# A nanobody on the helices and strands of a dehydratase domain

The surface this nanobody covers is built from helices rich in valine and alanine, neighbouring strands that mix polar and nonpolar side chains, and loops carrying arginines. It belongs to the FAS1-like dehydratase domain-containing protein of Roseovarius indicus, and the sequence shown may be just one domain of that protein. Every structure here is computed, and every verdict on binding is a prediction rather than a measurement.

Target sequence: MKVGDVLDRWEGVAEPGKVAEFERAVHRPEKSDVLPPTFLVVLGASFVERLVTEILPVDRTRVVHGEQSYQWLAEVRAGARLQAEAVLADMSEKAGRNGTLRFFTVEITWSSEGRPVCRDRSVVIERVPE

Starting nanobody: EVQLVESGGGLVQPGGSLRLSCAASGGLIFFQEIGWFRQAPGKEREFVAAIFALLGDTAYADSVKGRFTISADNSKNTAYLQMNSLKPEDTAVYYCAKMLLGTPTDWGQGTLVTVSS

Numbering runs sequentially along each chain, without an antibody scheme. In the starting model, the binder's CDR1 loop places Leu28, Phe30 and Phe31 across the target's Glu49 helix and the strands bearing Val63, His65 and Gln68. In CDR2, Phe52, Leu54 and Leu55 gather around the target's Val41 and Val42, while Leu101 of CDR3 meets the target's Phe22. All replacements are in the binder, and each trial is built on and compared with the best design so far.

## Around the target's Glu49

Trial 1. What happens on changing glutamine 32 to asparagine in CDR1 and methionine 99 to leucine in CDR3?

Prediction: The modelled interaction gets much stronger, and this becomes the best design so far. Gln32 only grazes the target's Glu49, whereas the shorter Asn32 forms a hydrogen bond with it, a natural pairing of amide and carboxylate. Neither residue at position 99 holds a steady contact. Elsewhere, Leu101 gains the target's Ala25 and Leu28 stops resting against Glu49. The hydrogen bond is a plausible cause, though Leu99 may help indirectly by shaping its loop.

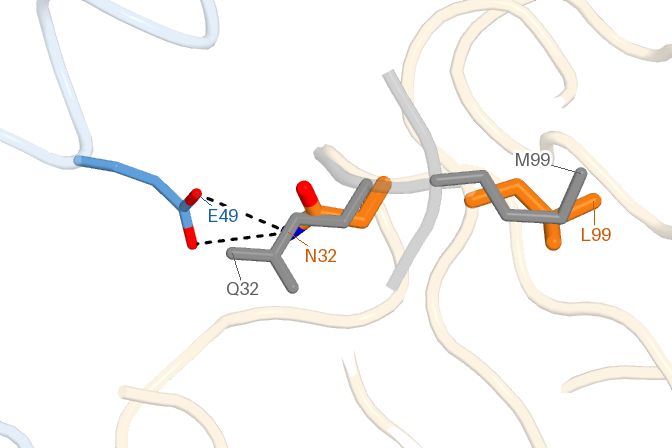
Glutamine 32 to asparagine and methionine 99 to leucine are shown with the target's Glu49, with old side chains gray, new ones orange and target residues blue. Each close-up shows one of several predicted models, with close polar atoms joined by dashes; the text goes by what most predictions agree on, which may be fewer bonds.

Trial 2. How does the design fare with glycine 27 to glutamine and phenylalanine 31 to serine, both in CDR1?

Prediction: It ranks far worse, and the calculation cannot place it reliably on the target. Gly27 hardly reaches the target's Glu49, but Phe31 lies against Ala45, Val48, Glu49 and His65. Serine is too small to cover that patch, so losing the ring is the likelier cause.

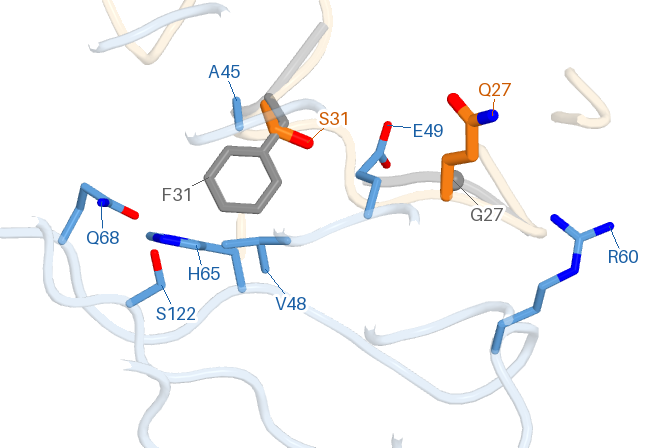
Phenylalanine 31 to serine and glycine 27 to glutamine are overlaid on the earlier pose, near the target's Ala45, Val48, Glu49 and His65.

## Across CDR1 and CDR2

Trial 3. What follows from glycine 26 to alanine in CDR1 together with leucine 54 to serine in CDR2?

Prediction: The calculation strongly disfavors the pair, and the binding geometry becomes uncertain. Beforehand, the backbone of Gly26 hydrogen-bonds to the target's Arg60, and Leu54 rests on the target's Val41. Alanine can in principle make the same backbone bond, while serine offers valine little nonpolar surface, which casts more suspicion on position 54.

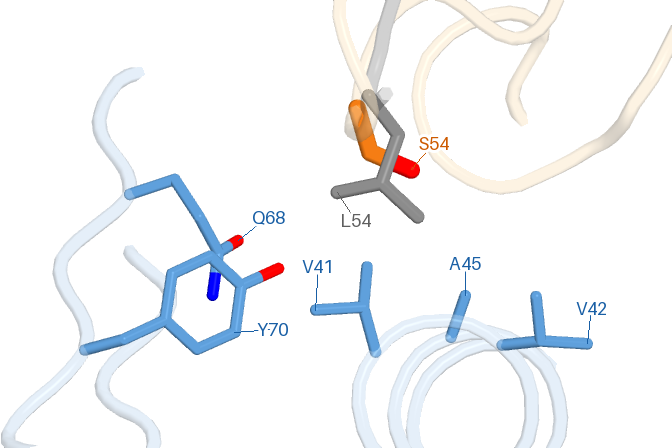
Leucine 54 to serine appears beside the target's Val41, Val42, Gln68 and Tyr70.

Trial 4. What is the effect of phenylalanine 31 to threonine with leucine 55 to tryptophan?

Prediction: The modelled interaction gets much weaker, with no dependable placement. Threonine is branched but far smaller than the Phe31 ring that spans the target's Ala45 to His65 patch. Leu55 fits against the target's Thr38, Val41 and Val42, where tryptophan may be too bulky. Either replacement could be responsible.

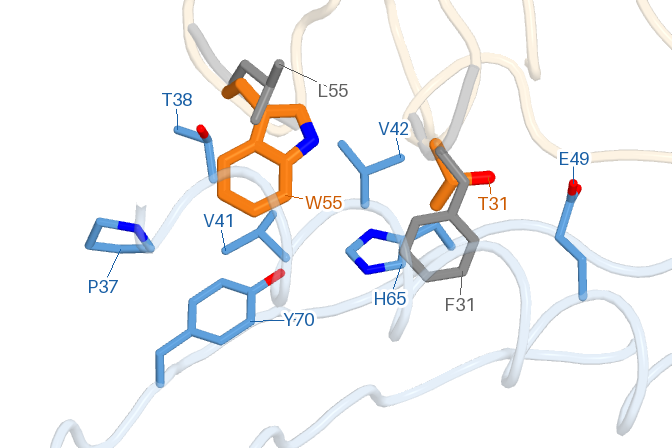
Phenylalanine 31 to threonine and leucine 55 to tryptophan are laid onto the earlier pose, with the target's Thr38, Val41, Val42 and His65.

Trial 5. How does CDR1 respond to leucine 28 to glutamate and asparagine 32 to histidine?

Prediction: The variant ranks far worse and has no trustworthy bound arrangement. Leu28 covers the target's Val63 and Val64 while its backbone bonds to Glu49. Glutamate would bring negative charge to those valines and close to another carboxylate. Histidine may also be the wrong shape to reproduce the hydrogen bond from Asn32 to Glu49.

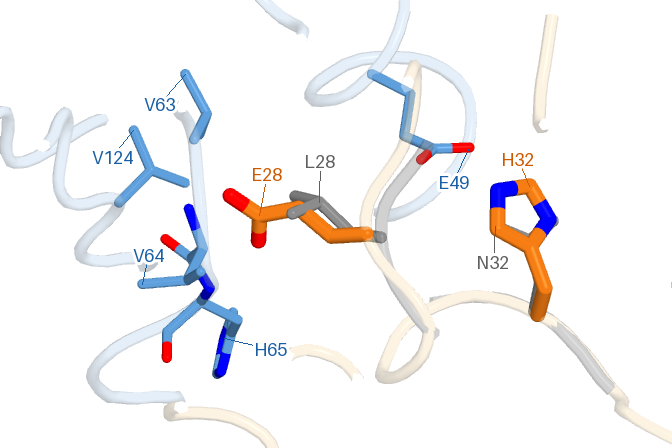
Leucine 28 to glutamate and asparagine 32 to histidine are superimposed on the earlier pose, near the target's Glu49, Val63 and Val64.

Trial 6. What comes of leucine 28 to phenylalanine, phenylalanine 30 to tryptophan and phenylalanine 31 to threonine?

Prediction: This set is heavily disfavored, and its position on the target is unresolved. It enlarges the binder side chains facing the target's Val63 and Val64 (position 28) and His65 and Gln68 (position 30), while shrinking the one facing Ala45 and Val48. Bulk added nearby evidently does not rescue this variant, although the effects cannot be separated.

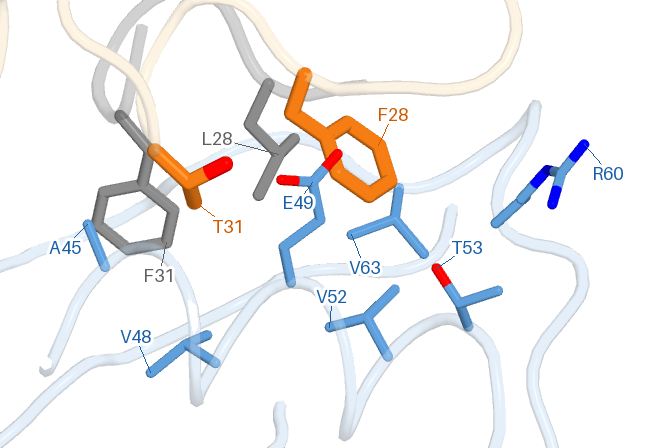
Phenylalanine 31 to threonine and leucine 28 to phenylalanine are drawn with the target's Ala45, Val48, Glu49 and Val63.

## The Val41 helix and its neighbours

Trial 7. Where do leucine 54 to arginine in CDR2 and leucine 101 to serine in CDR3 leave the design?

Prediction: It ranks far worse, without a convincing docked structure. Leu54 touches the target's Val41, and Leu101 its Phe22 and Ala25. A long charged side chain and a small polar one are probably poor partners for these nonpolar spots.

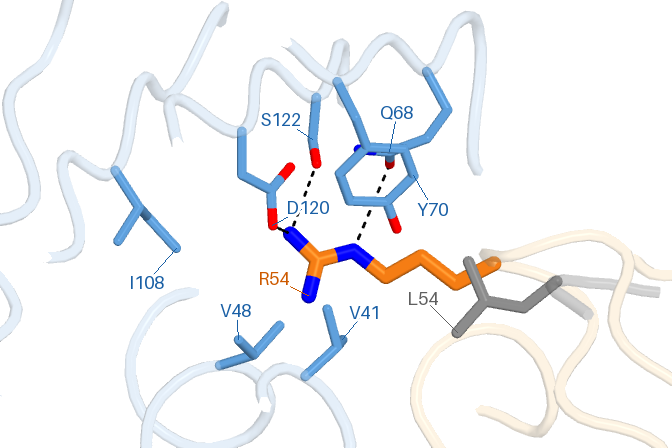
Leucine 54 to arginine is shown among the target's Val41, Gln68, Tyr70 and Asp120.

Trial 8. What results from glycine 27 to leucine, leucine 54 to valine and aspartate 57 to phenylalanine?

Prediction: The modelled interaction gets stronger, making this the best design so far. Val54 keeps the contact with the target's Val41, and Leu27 brushes its Glu49 and Arg60. Position 57 exchanges a salt bridge with the target's Arg28 for a glancing contact with its Val26. The binder's Leu28 settles against Glu49 again as Phe31 leaves it. These contacts do not clearly explain the gain. Still, valine's acceptability suggests that the serine and arginine tried at 54 lacked the right nonpolar character.

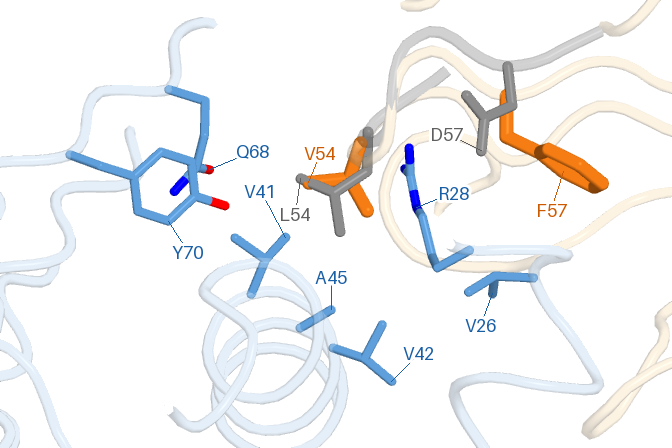
Leucine 54 to valine and aspartate 57 to phenylalanine appear with the target's Val26, Arg28 and Val41.

## CDR1 along the strands

Trial 9. What happens with leucine 27 to glycine and leucine 28 to asparagine?

Prediction: The calculation strongly disfavors the variant and cannot settle on how it binds. Leu27 makes only light contact, and earlier designs dock with glycine there. That points toward position 28, where asparagine, though similar to leucine in size, would present a polar amide to the target's Val63 and Val64.

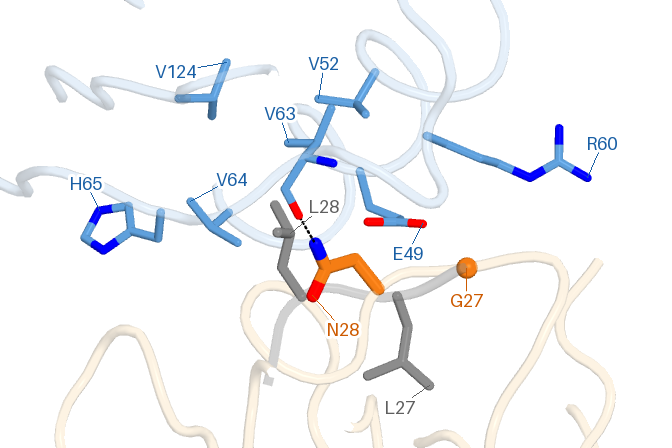
Leucine 28 to asparagine and leucine 27 to glycine are shown near the target's Glu49, Arg60, Val63 and Val64.

Trial 10. And what of leucine 27 to glycine paired with phenylalanine 30 to glycine?

Prediction: The modelled interaction gets much weaker, and the placement is again unreliable. Phe30 lies against the target's His65 and Gln68, whose flat polar groups can pair well with an aromatic ring. Glycine removes that surface, and two added glycines may also loosen the loop.

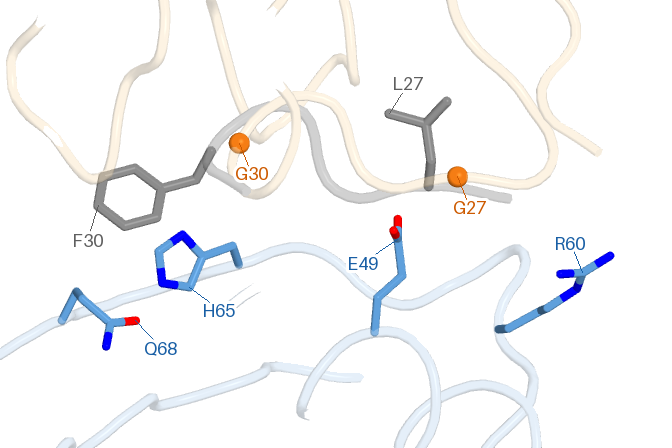
Phenylalanine 30 to glycine and leucine 27 to glycine are drawn with the target's Arg60, His65 and Gln68.

## From the Phe22 helix to CDR1

Trial 11. How do phenylalanine 57 to valine and leucine 101 to isoleucine compare?

Prediction: The design ranks about the same, so the best design so far stands. Position 57 moves from skimming the target's Val26 to skimming its Arg28. Ile101 meets the target's Glu21 and Ala25 more lightly than Leu101 does. Both positions seem to allow some variety of nonpolar shape.

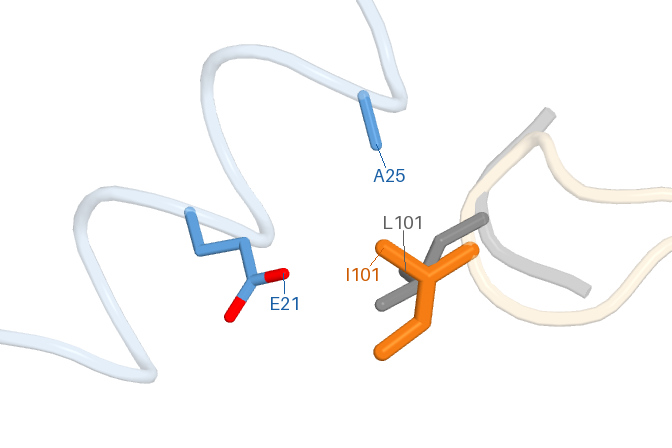
Leucine 101 to isoleucine is shown beside the target's Glu21 and Ala25.

Trial 12. What follows from phenylalanine 30 to histidine and leucine 55 to histidine?

Prediction: The pair ranks far worse, leaving the complex poorly defined. Histidine keeps a ring opposite the target's His65 and Gln68, but a smaller, more polar one. At 55, it would bring polar nitrogens to the target's Val41 and Val42. Both changes plausibly weaken the fit.

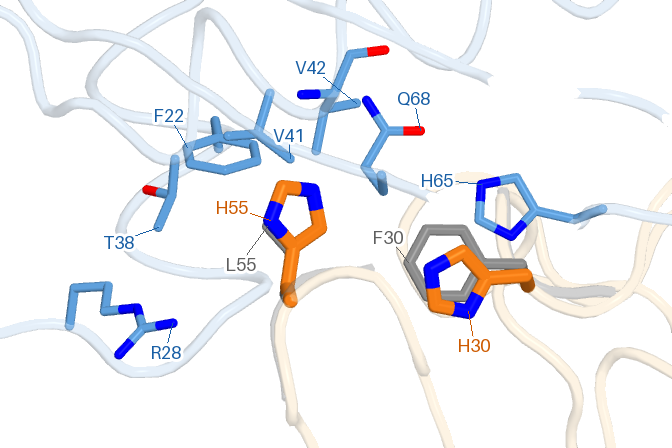
Leucine 55 to histidine and phenylalanine 30 to histidine are overlaid on the earlier pose, with the target's Val41, Val42, His65 and Gln68.

Trial 13. What is the result of leucine 27 to glycine, isoleucine 34 to valine and leucine 55 to alanine?

Prediction: The variant is strongly disfavored, with no credible docking. Leu27 is peripheral and Ile34 has no lasting target contact, though it may support CDR1. The clearest loss is at 55, where alanine probably cannot span the target's Thr38, Val41 and Val42.

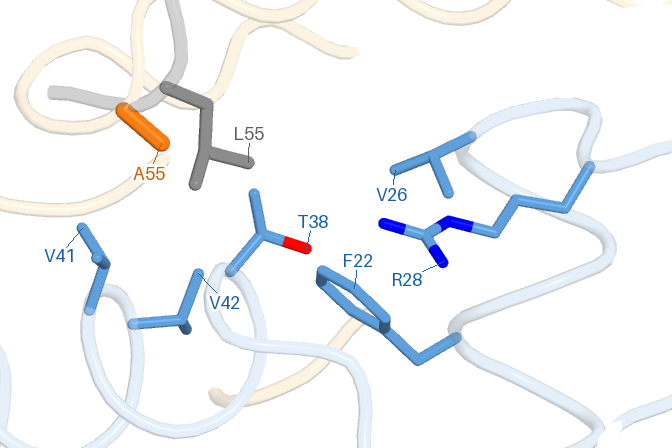
Leucine 55 to alanine appears near the target's Thr38, Val41 and Val42.

Trial 14. How does the binder fare with glycine 26 to tryptophan and asparagine 32 to lysine?

Prediction: The modelled interaction gets much weaker, and the pose cannot be trusted. Tryptophan adds great bulk where the Gly26 backbone bonds to the target's Arg60. Lysine complements the target's Glu49 in charge, but may be too long to take over the Asn32 hydrogen bond.

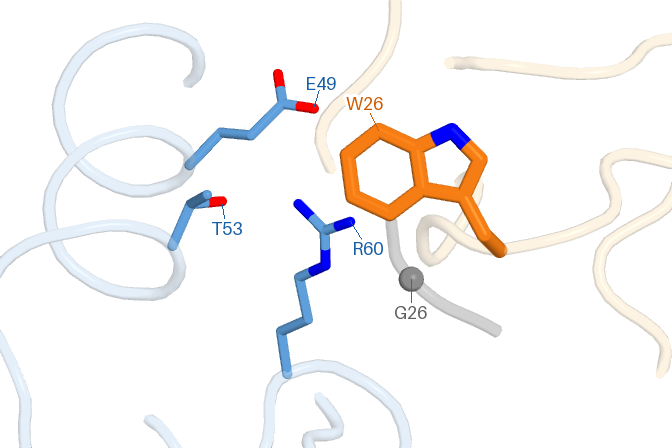
Glycine 26 to tryptophan is drawn with the target's Glu49, Thr53 and Arg60.

Trial 15. What comes of asparagine 32 to methionine, phenylalanine 52 to leucine and phenylalanine 57 to leucine?

Prediction: This design ranks far worse. Met32 rests against the target's Glu49 without the hydrogen bond, Leu52 loses the hold that Phe52 has on the target's Val42, and Leu101 slips off the target's Ala25. Leu57 sits more firmly on the target's Val26, which apparently does not offset the losses.

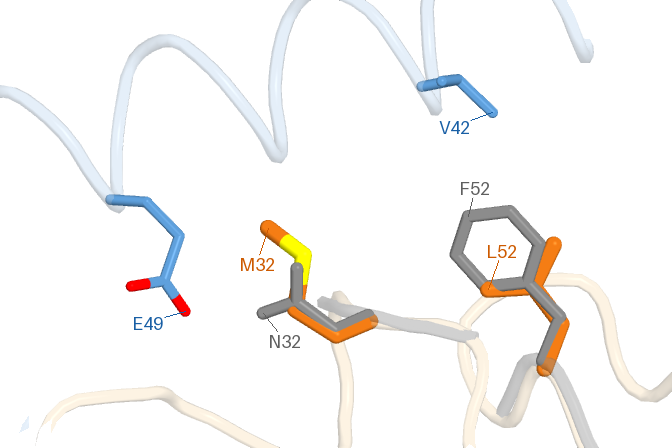
Asparagine 32 to methionine and phenylalanine 52 to leucine are shown with the target's Val42 and Glu49.

## From Arg60 to Gln68

Trial 16. What happens with glycine 26 to leucine in CDR1 and glycine 56 to aspartate in CDR2?

Prediction: The calculation favors this pair, which becomes the best design so far. Leu26 retains the backbone bond to the target's Arg60 and adds side-chain contact with it, chemistry that suits arginine's hydrocarbon stem. Position 56 has no steady contact before or after, though an indirect contribution is possible. Glycine is thus not required at 26, so the earlier alanine and tryptophan variants may have suffered from their accompanying replacements.

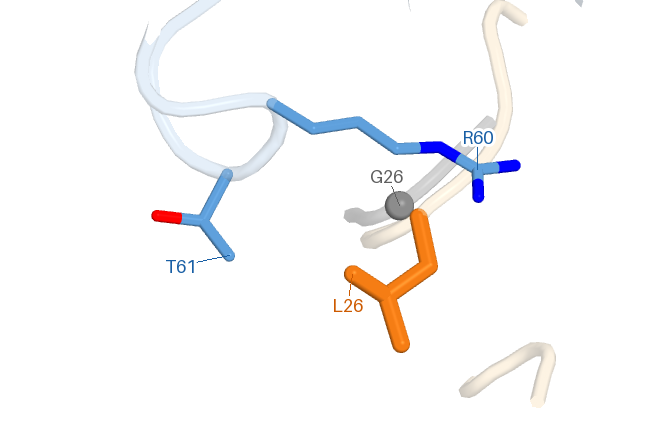
Glycine 26 to leucine appears beside the target's Arg60 and Thr61.

Trial 17. What is the effect of leucine 27 to tyrosine, phenylalanine 31 to aspartate and asparagine 32 to histidine?

Prediction: The variant ranks far worse and cannot be positioned with confidence. Leu27 and, by now, Asn32 touch the target only lightly. Phe31 covers the target's Ala45, Val48, His65 and Gln68, so replacing it with a small acid near the target's Glu49 seems the most damaging change.

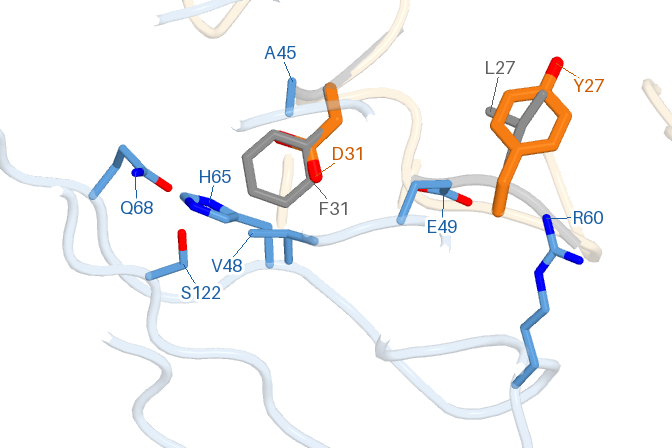
Phenylalanine 31 to aspartate and leucine 27 to tyrosine are laid onto the earlier pose, near the target's Ala45, Val48, Glu49 and Arg60.

Trial 18. How do phenylalanine 30 to tryptophan and phenylalanine 31 to tyrosine perform?

Prediction: The modelled interaction gets much weaker. Trp30 stays against the target's His65 and Gln68 and hydrogen-bonds to both. Tyr31 still covers the target's Ala45, Val48 and His65, and bonds to Gln68 and Ser122. The contacts alone do not explain the drop. Perhaps the new bonds fail to repay the cost of stripping water from polar groups, or the larger rings strain the fit.

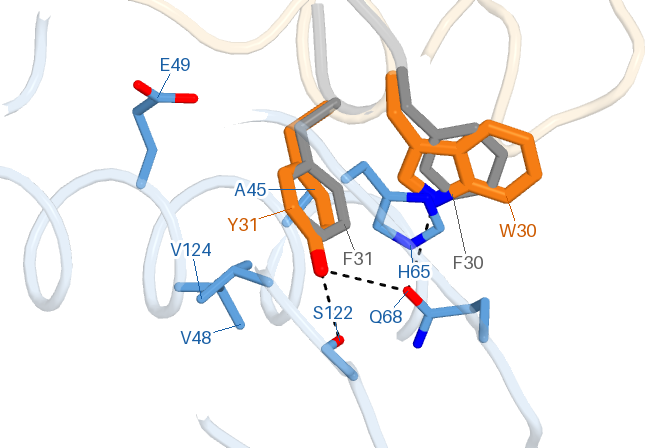
Phenylalanine 31 to tyrosine and phenylalanine 30 to tryptophan are drawn with the target's Val48, His65, Gln68 and Ser122.

## The whole interface

The best design overall comes from trial 16 and carries the replacements of trials 1, 8 and 16: Leu26, Leu27, Asn32, Val54, Asp56, Phe57 and Leu99. It ranks far better than the start, and its interface is confidently predicted.

Final nanobody: EVQLVESGGGLVQPGGSLRLSCAASLLLIFFNEIGWFRQAPGKEREFVAAIFAVLDFTAYADSVKGRFTISADNSKNTAYLQMNSLKPEDTAVYYCAKLLLGTPTDWGQGTLVTVSS

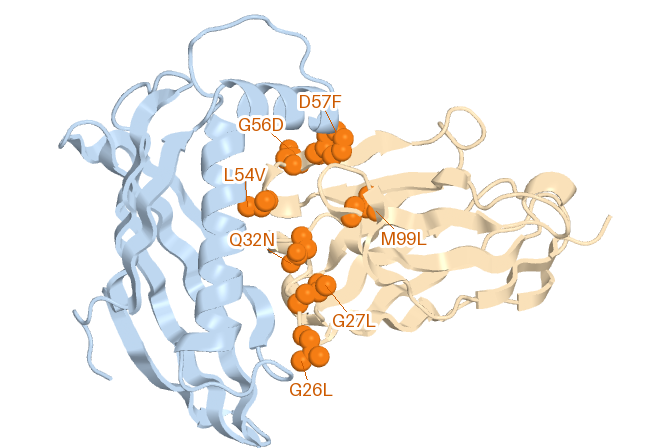
The whole final complex shows the target in pale blue and the binder in pale orange, with side chains that differ from the start as orange spheres.

The predictions favor a mostly nonpolar binder surface, though each preference is inferred from replacements made in groups. In CDR1, they favor leucine at 28 over the target's Val63 and Val64, phenylalanine at 30 against His65 and Gln68, and phenylalanine at 31 over Ala45 and Val48. In CDR2, they favor phenylalanine at 52, a compact nonpolar residue at 54 and leucine at 55 around the target's Val41 and Val42. Leucine or isoleucine suits binder position 101, near the target's Glu21.

Backbone hydrogen bonds join binder positions 26, 28 and 75 to the target's Arg60, Glu49 and Arg127, respectively. Leucine at 26 and the short amide of asparagine at 32 belong to favored designs, although Asn32 ends up only grazing Glu49. The calculation disfavors variants that put small, polar or charged side chains at the main nonpolar contacts, as well as those with bulkier rings at 28, 30, 31 or 55, even when extra hydrogen bonds form.